Student: The target is an archaeal radical SAM protein, or possibly one domain of it: MGEGREPPLLVVSTLVVPHYVDEHEIFNIANYIAEINPETPYVLLAFAPQHLMHDVPTTSRRQMEKVYKAAQEAGLKNIYIGNPWLLR

The starting nanobody, numbered sequentially, is: QVQLVESGGGLVQAGGSLRLSCAASGSIFSISTTGWYRQAPGKQRELVATITSGGSTNYADSVKGRFTISRDNAKNTVYLQMNSLKPEDTAVYYCRHVQSDDYSYDDYWGQGTQVTVSS

Here is the predicted structure of the unmutated complex.
């Protein structure tokens, strides 16, 4: 049915790598997403270094709170935290 | 670097309307979001509505269908048209402007304007 067949849901995600991704970067990304559709789900993924870089720490709870707020401030309604068990 | 001037608050009967204005001046960036937050006595400040520089809007569920946010780019002014006002809309309303460029991430708040809705 035409009305029962909606386009695939676009979901955007960003890996919050400490020292590489901050609230400034997240605001810019989230603002771009919000210009397209403020209802677009945006997932902020916590990072752990075992598979990427030795000297980069795991995403902190404080850093995740900052970037979450930046995404809200940019105009997004649907923001989710991925890998929350990594947050300290 | 950015100054926000709010206006349009006041006392109104339930069912009435008000239009809030937030005029921004100074170094306005092309990547920005302007919005309205409100704080009722004894409650936390909550988001009411936002509008991006490109005109994309977002509303709190409690105000959808009653409030409309808009912008006049020539005047660098954002408006909140509040219709069908209820006593629970009573709060101090704050304009907030957040902007970004390659080097800066700036967050500005207005002084607040009181909206009081009587029954």
């Amino acid at each position: 049915m035409g009305e029962g067949r909606e386009p695939p849901l676009l979901v955007v995600s960003t890996l919050v790598v400490p020292h590489y991704v901050d609230e400034h970067e997240i605001f810019n990304i989230a603002n771009y997403i919000a210009e397209i559709n403020p209802e677009t789900p945006y997932v902020l993924l916590a990072f752990a270094p075992q598979h990427l870089m030795h000297d980069v720490p795991t995403t902190s709870r404080r850093q995740m709170e900052k970037v979450y707020k930046a995404a809200q401030e940019a105009g997004l309604k649907n923001i989710y935290i991925g890998n929350p068990w990594l947050l300290r | 670097q950015v100054q926000l001037v709010e206006s349009g608050g006041g006392l109104v009967q339930a069912g009435g309307s008000l239009r809030l204005s937030c005029a921004a001046s100074g170094s306005i960036f092309s990547i920005s979001t302007t919005g309205w937050y409100r704080q009722a006595p004894g409650k936390q400040r909550e988001l009411v509505a936002t509008i991006t520089s490109g005109g994309s809007t977002n509303y709190a569920d409690s105000v959808k269908g009653r409030f409309t946010i808009s912008r006049d780019n020539a005047k660098n002014t954002v408006y909140l048209q509040m219709n069908s006002l209820k006593p629970e809309d009573t709060a101090v309303y704050y304009c907030r402007h957040v902007q970004s460029d390659d080097y800066s991430y700036d967050d500005y708040w207005g002084q607040g304007t009181q909206v009081t809705v009587s029954s």

Tutor: All structures and outcomes here are computed, not measured, with each effect resting on a prediction model's score for the interface.

Student: The first variant takes the binder's threonine 50 to tyrosine, threonine 57 to glutamine and aspartate 107 to leucine. The CDR2 threonines graze the target's Gly75 and Pro38 respectively, while Asp107 in CDR3 has no steady contact. How does it fare?

Tutor: It is far inferior by the score, with no reliable docking. Such faint contacts don't explain the loss, so the starting design remains the parent.

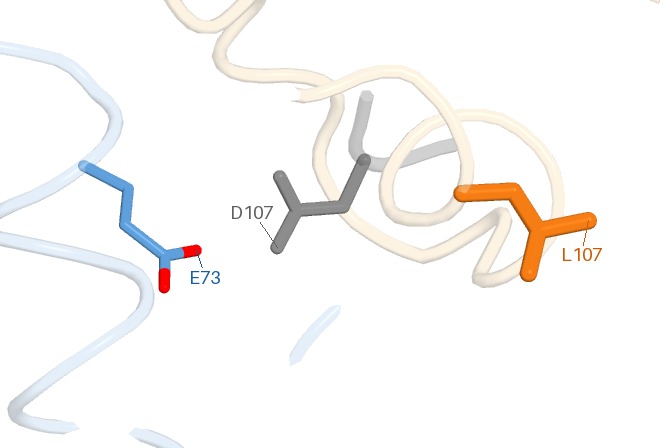
Aspartate 107 to leucine, overlaid on the parent's pose near Glu73, with the old side chain gray, the new one orange and target residues blue. Only one of the repeated predictions is pictured each time, with dashes for its possible hydrogen bonds; the text follows the consensus of the predictions, so the two can differ.

Student: What about threonine 52 to tryptophan? This CDR2 residue lies against the target's Glu35 and hydrogen-bonds to it.

Tutor: Predicted binding is much weaker, and the model cannot place the binder confidently. Tryptophan lacks the hydroxyl and is probably too bulky here.

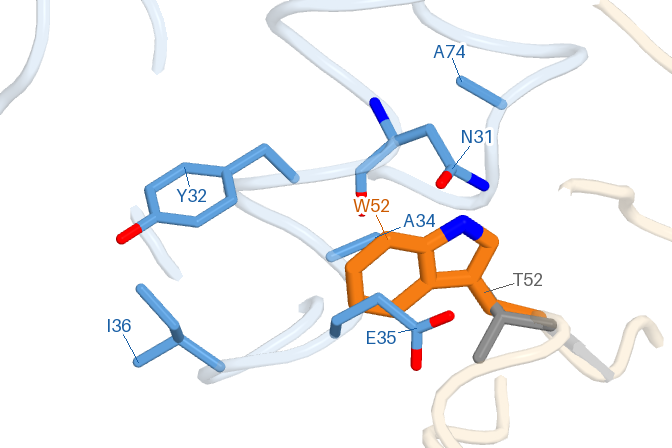
Threonine 52 to tryptophan, overlaid on the parent's pose near target Asn31, Ala34 and Glu35.

Student: And aspartate 101 to glycine, in CDR3? Its backbone hydrogen-bonds to the target's His24.

Tutor: The calculation strongly disfavors it, leaving the pose uncertain. Glycine could make the same backbone bond, so perhaps its flexibility unsettles the loop.

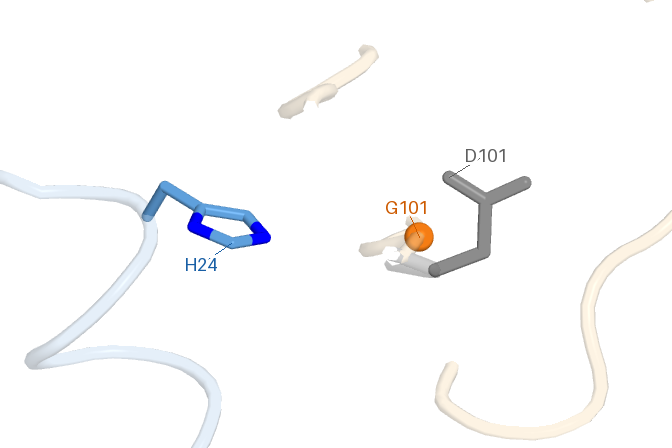
Aspartate 101 to glycine, beside target His24.

Student: Suppose we take threonine 52 to serine, at that contact with the target's Glu35?

Tutor: That is predicted to impair binding severely, and no dependable complex emerges. Serine keeps a hydroxyl, so threonine's methyl group probably matters, either for packing or for orienting the hydrogen bond.

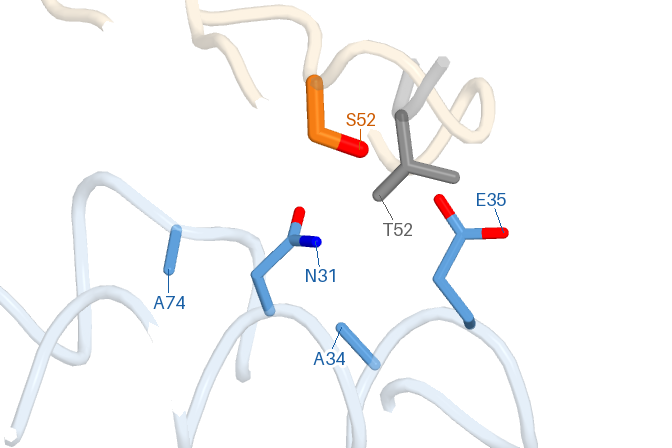
Threonine 52 to serine, near target Asn31, Ala34 and Glu35.

Student: Next come arginine 96 to phenylalanine, serine 100 to glycine and tyrosine 105 to lysine, all in CDR3. Arg96 forms a salt bridge with the target's Glu73. Ser100 hydrogen-bonds to His24 and Asn28 and touches Phe27, while Tyr105 rests against Glu23, His24 and Phe27.

Tutor: This variant is far inferior by the score and has no settled placement. It removes a charge pair, a hydrogen-bonding hydroxyl and a packing ring together, so their shares are unknown.

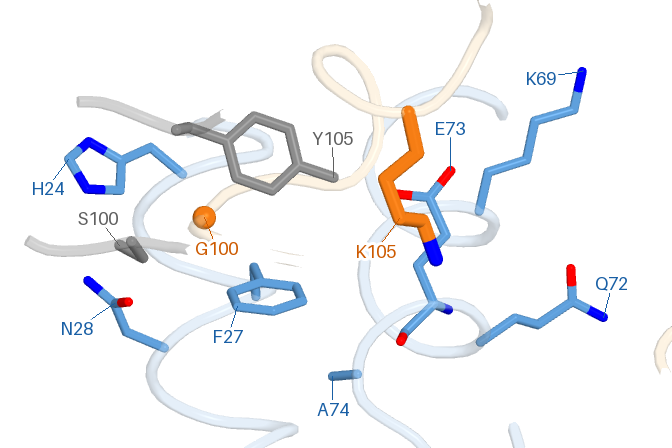
Tyrosine 105 to lysine and serine 100 to glycine, overlaid on the parent's pose near target His24, Phe27 and Glu73.

Student: How about phenylalanine 29 to serine with serine 56 to lysine? Phe29 in CDR1 has no lasting contact, and Ser56 in CDR2 hydrogen-bonds to the backbone of the target's Ala34.

Tutor: Predicted binding is stronger, and this becomes the parent. Lys56 lies along the target's Ala34, Glu35 and Pro38, and the binder's Ser53 gains a backbone hydrogen bond to Glu35. Ser29 still makes no steady contact. Lysine's reach and charge plausibly suit this acidic spot, though neither mutation is tested alone.

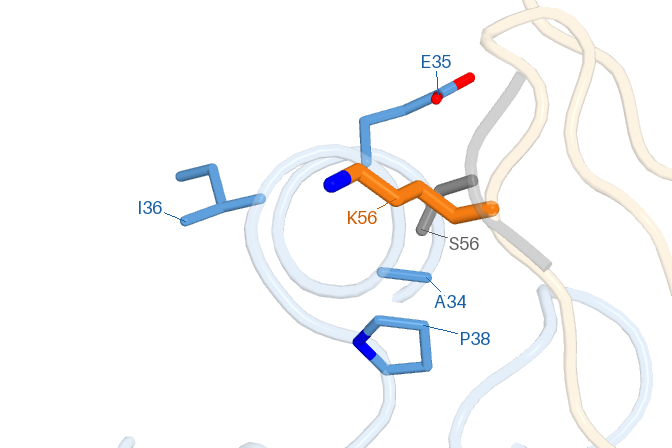
Serine 56 to lysine, beside target Ala34, Glu35 and Pro38.

Student: Now asparagine 58 to tryptophan, arginine 96 to glycine and serine 104 to arginine. Asn58 in CDR2 bonds to the backbone of the target's Leu76 and touches Lys77. Arg96 pairs with Glu73, and Ser104's backbone bonds to His24.

Tutor: The calculation heavily disfavors it and finds no convincing pose. Losing the salt bridge could be responsible, as could either bulky replacement.

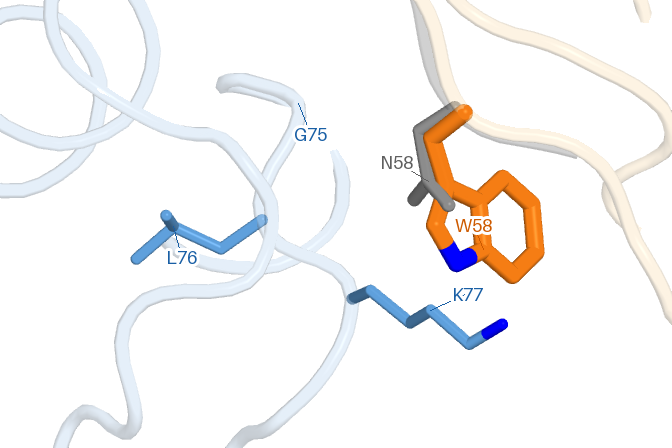
Asparagine 58 to tryptophan, overlaid on the parent's pose near target Gly75, Leu76 and Lys77.

Student: What of threonine 33 to leucine with tyrosine 103 to leucine? Thr33 in CDR1 hydrogen-bonds to the target's Asn31 and the Ala74 backbone, nestling against Glu73 and Ala74. Tyr103 in CDR3 only brushes His24.

Tutor: Predicted binding is far weaker, with the docking unresolved. Leucine cannot replace Thr33's hydroxyl, which makes that mutation the likelier cause.

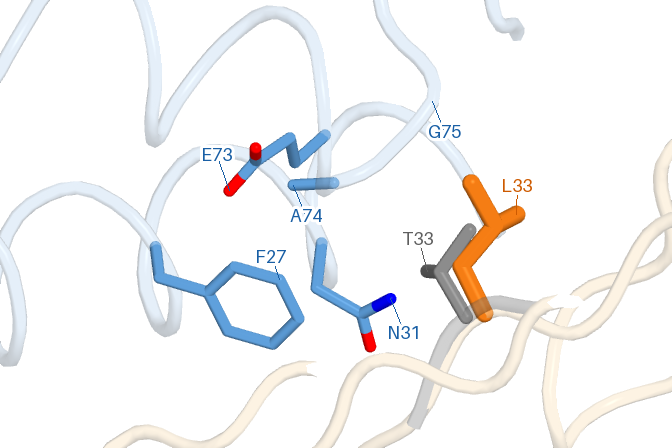
Threonine 33 to leucine, near target Asn31, Glu73 and Ala74.

Student: And threonine 50 to valine, threonine 52 to isoleucine and serine 100 to leucine? Thr50 skims the target's Gln72, Glu73 and Gly75. Thr52 bonds to Glu35, and Ser100 to His24 and Asn28.

Tutor: They are predicted to impair binding greatly, and no trustworthy pose remains. Three hydroxyls give way to hydrocarbon, probably leaving polar target groups without partners.

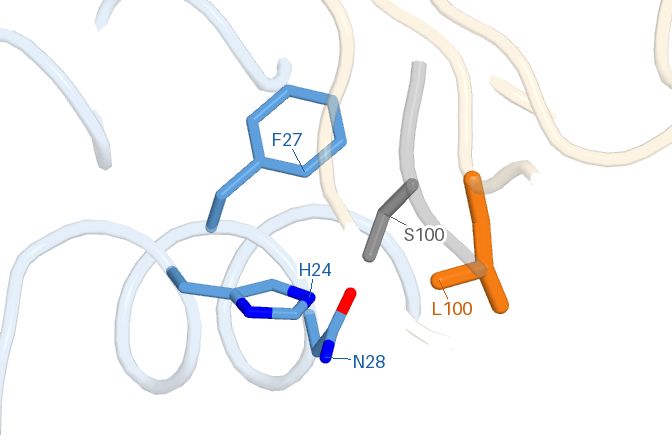
Serine 100 to leucine, overlaid on the parent's pose near target His24, Phe27 and Asn28.

Student: What does tyrosine 105 to phenylalanine do? In this parent, Tyr105 lies against the target's Glu23, His24 and Phe27 and also hydrogen-bonds to Glu73.

Tutor: It is far inferior by the score, and the binder's placement becomes uncertain. Only the hydroxyl is gone, suggesting that this position needs a polar partner for Glu73 as well as packing.

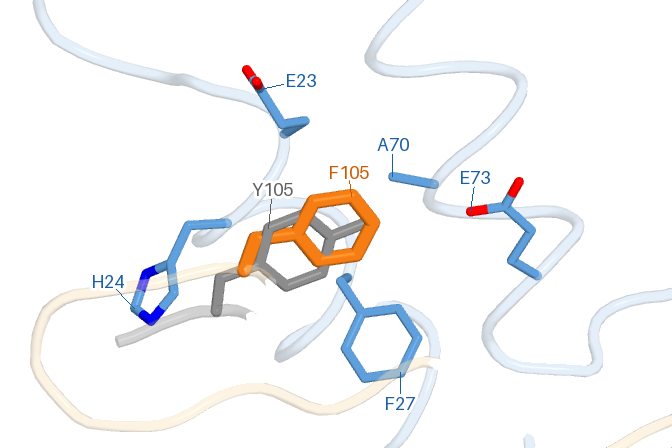
Tyrosine 105 to phenylalanine, among target Glu23, His24, Phe27 and Glu73.

Student: Then serine 53 to arginine, in CDR2? Both its side chain and its backbone hydrogen-bond to the target's Glu35.

Tutor: Predicted binding is much stronger, making this the new parent. Arg53 keeps only the backbone bond, but the binder's Thr52 now touches Ala34, and Lys56 bonds to the backbones of Glu35 and Ile36. The binder's Leu47 loses its contact with Gln72, and Asn58 its bond to Leu76. Positive charge near Glu35 and a reseated loop may explain the gain, though no salt bridge appears.

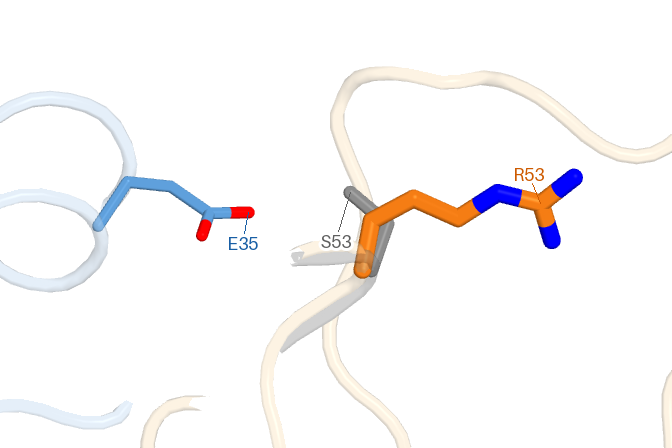
Serine 53 to arginine, beside target Glu35.

Student: Consider glycine 54 to proline, lysine 56 to arginine and tyrosine 105 to glycine. Gly54's backbone bonds to the target's Glu35, Lys56 holds the stretch from Ala34 to Pro38, and Tyr105 spans Glu23, His24, Phe27 and Glu73.

Tutor: The calculation strongly disfavors this set and gives no firm pose. Proline lacks a backbone hydrogen to donate, and glycine strips away the side chain at 105. Either could suffice, so Arg56 cannot be judged.

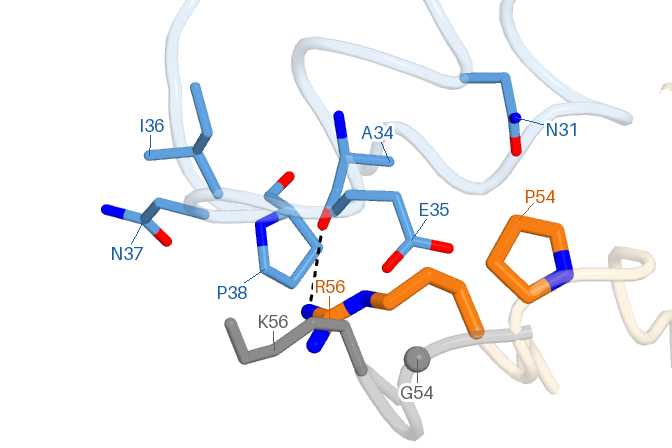
Lysine 56 to arginine and glycine 54 to proline, near target Ala34, Glu35, Ile36 and Pro38.

Student: What about serine 32 to asparagine, tyrosine 105 to arginine and aspartate 107 to glutamate? Ser32 in CDR1 bonds through its backbone to the target's Asn31. Tyr105 has those same contacts, and Asp107 sits near the like-charged Glu73.

Tutor: This variant is superior by the score, and all three mutations carry forward. Arg105 retains the packing against the target's Glu23, His24 and Phe27 and forms a salt bridge with Glu73. Asn32 only grazes Asn31, and Glu107 still faces a like charge. The binder's Leu47 and Asn58 recover their lost contacts, while Arg96 stops packing against Glu73 but keeps its salt bridge. The new charge pair is a plausible cause, though it is not isolated.

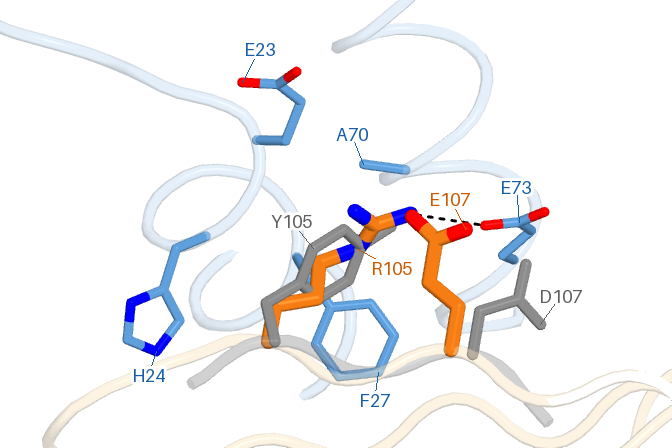
Tyrosine 105 to arginine and aspartate 107 to glutamate, near target Glu23, His24, Phe27 and Glu73.

Student: Next are isoleucine 31 to leucine, asparagine 32 to aspartate and arginine 96 to alanine. The binder's Ile31 rests on the target's Asn31, which Asn32 brushes, and Arg96 pairs with Glu73.

Tutor: Predicted binding is much weaker, without a credible docking. Every variant that replaces Arg96 fares badly, hinting that its salt bridge matters, but each carries other mutations too.

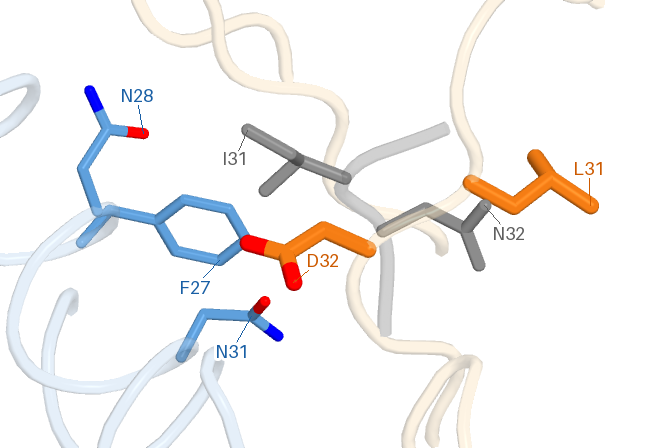
Isoleucine 31 to leucine and asparagine 32 to aspartate, overlaid on the parent's pose near target Phe27, Asn28 and Asn31.

Student: And threonine 52 to glycine, valine 98 to leucine and arginine 105 to aspartate? Thr52 contacts the target's Ala34 and Glu35, Val98 in CDR3 touches Phe27 and Glu73, and Arg105 pairs with Glu73.

Tutor: These are predicted to impair binding sharply, and the pose is indeterminate. Glycine removes Thr52's packing and hydroxyl, while Asp105 would probably repel the target's Glu23 and Glu73.

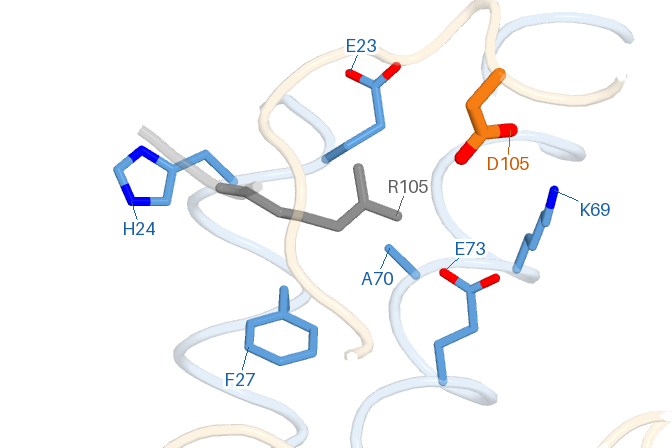
Arginine 105 to aspartate, overlaid on the parent's pose near target Glu23, His24, Phe27 and Glu73.

Student: How do threonine 50 to tyrosine, lysine 56 to arginine and valine 98 to arginine fare? Thr50 skims the target's Gln72 and Gly75, Lys56 bonds to the Glu35 and Ile36 backbones, and Val98 sits against Phe27 and Glu73.

Tutor: The variant is far inferior by the score and cannot be docked with confidence. All three side chains grow, so crowding is possible, and extra positive charge evidently guarantees nothing.

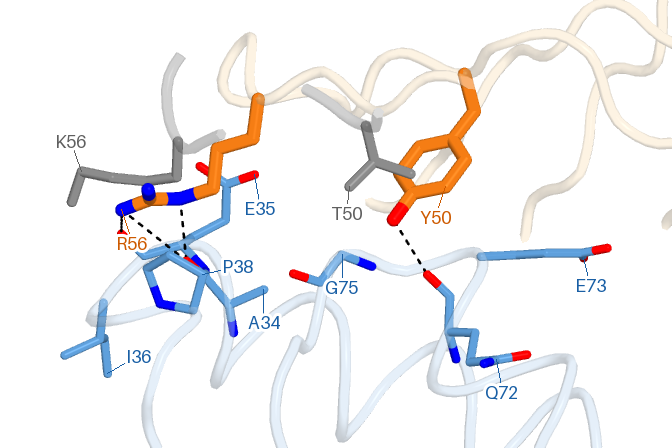
Lysine 56 to arginine and threonine 50 to tyrosine, near target Glu35, Pro38, Gln72 and Gly75.

Student: What about glycine 54 to serine alone, where the binder's backbone bonds to the target's Glu35?

Tutor: Predicted binding is essentially unchanged, so the parent stays. Ser54 keeps that bond and adds another to Glu35, perhaps gaining little because this glutamate already has several partners.

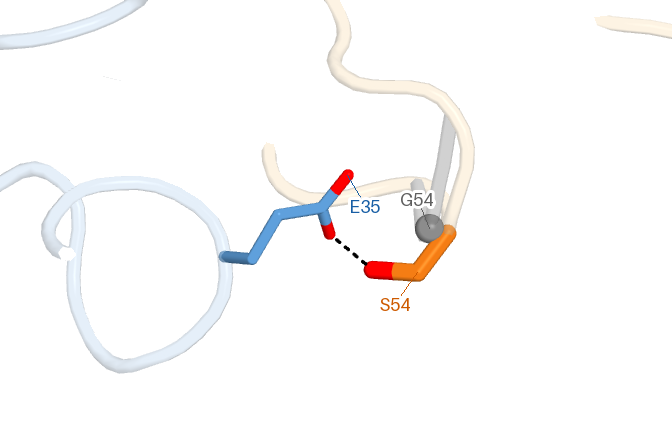
Glycine 54 to serine, beside target Glu35.

Student: And isoleucine 31 to arginine, threonine 33 to valine and serine 100 to tyrosine? Ile31 touches the target's Asn31, Thr33 bonds to Asn31 and Ala74, and Ser100 bonds to His24 and Asn28.

Tutor: The calculation strongly disfavors it. Arg31 only grazes the target's Asn31, while Val33 and Tyr100 lose their hydrogen bonds, keeping just packing against Ala74 and Phe27 respectively. The binder's Leu47, Lys56 and Asn58 also each lose a contact. Packing apparently cannot replace those polar links, although the mutations are not separated.

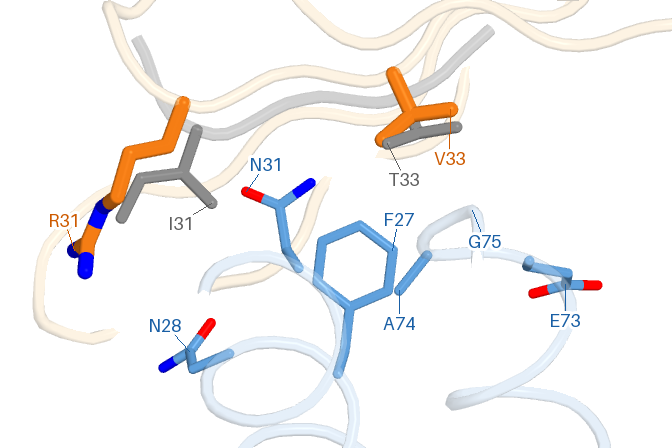
Threonine 33 to valine and isoleucine 31 to arginine, near target Phe27, Asn31, Glu73 and Ala74.

Student: Which design is best overall?

Tutor: The current parent, carrying Ser29, Asn32, Arg53, Lys56, Arg105 and Glu107. It has a confidently modelled interface and far stronger predicted binding than the starting design: QVQLVESGGGLVQAGGSLRLSCAASGSISSINTTGWYRQAPGKQRELVATITRGGKTNYADSVKGRFTISRDNAKNTVYLQMNSLKPEDTAVYYCRHVQSDDYSRDEYWGQGTQVTVSS

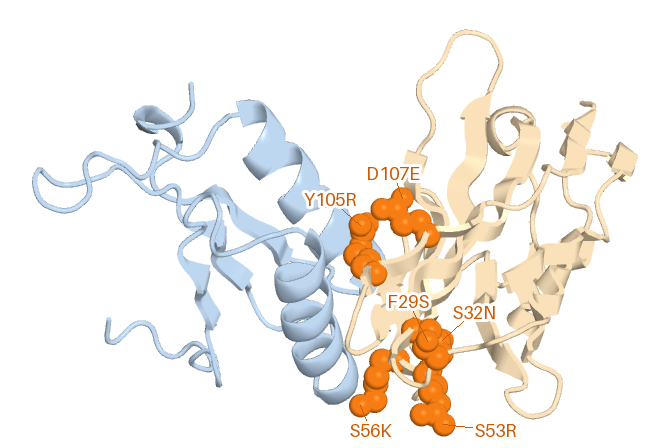
The final complex, with the target pale blue, the binder pale orange and side chains that differ from the start as orange spheres.

Student: So what does this target want from a binder?

Tutor: The predictions favor positive side chains near two helical glutamates: the binder's Arg53 and Lys56 around Glu35, and Arg96 and Arg105 at Glu73. They also favor small hydroxyl-bearing residues, with Thr52 at Glu35, Thr33 at Asn31 and Ala74, and Ser100 at His24 and Asn28. Compact Val98 and the long arm of Arg105 cover the target's Phe27.

The clearest evidence comes from single mutations, which favor arginine at 53, threonine at 52 and a polar tip at 105, disfavor glycine at 101, and allow glycine or serine at 54. More tentatively, the predictions advise against trading interface hydroxyls for hydrocarbon, enlarging closely packed side chains, removing Arg96 or placing an acid at 105.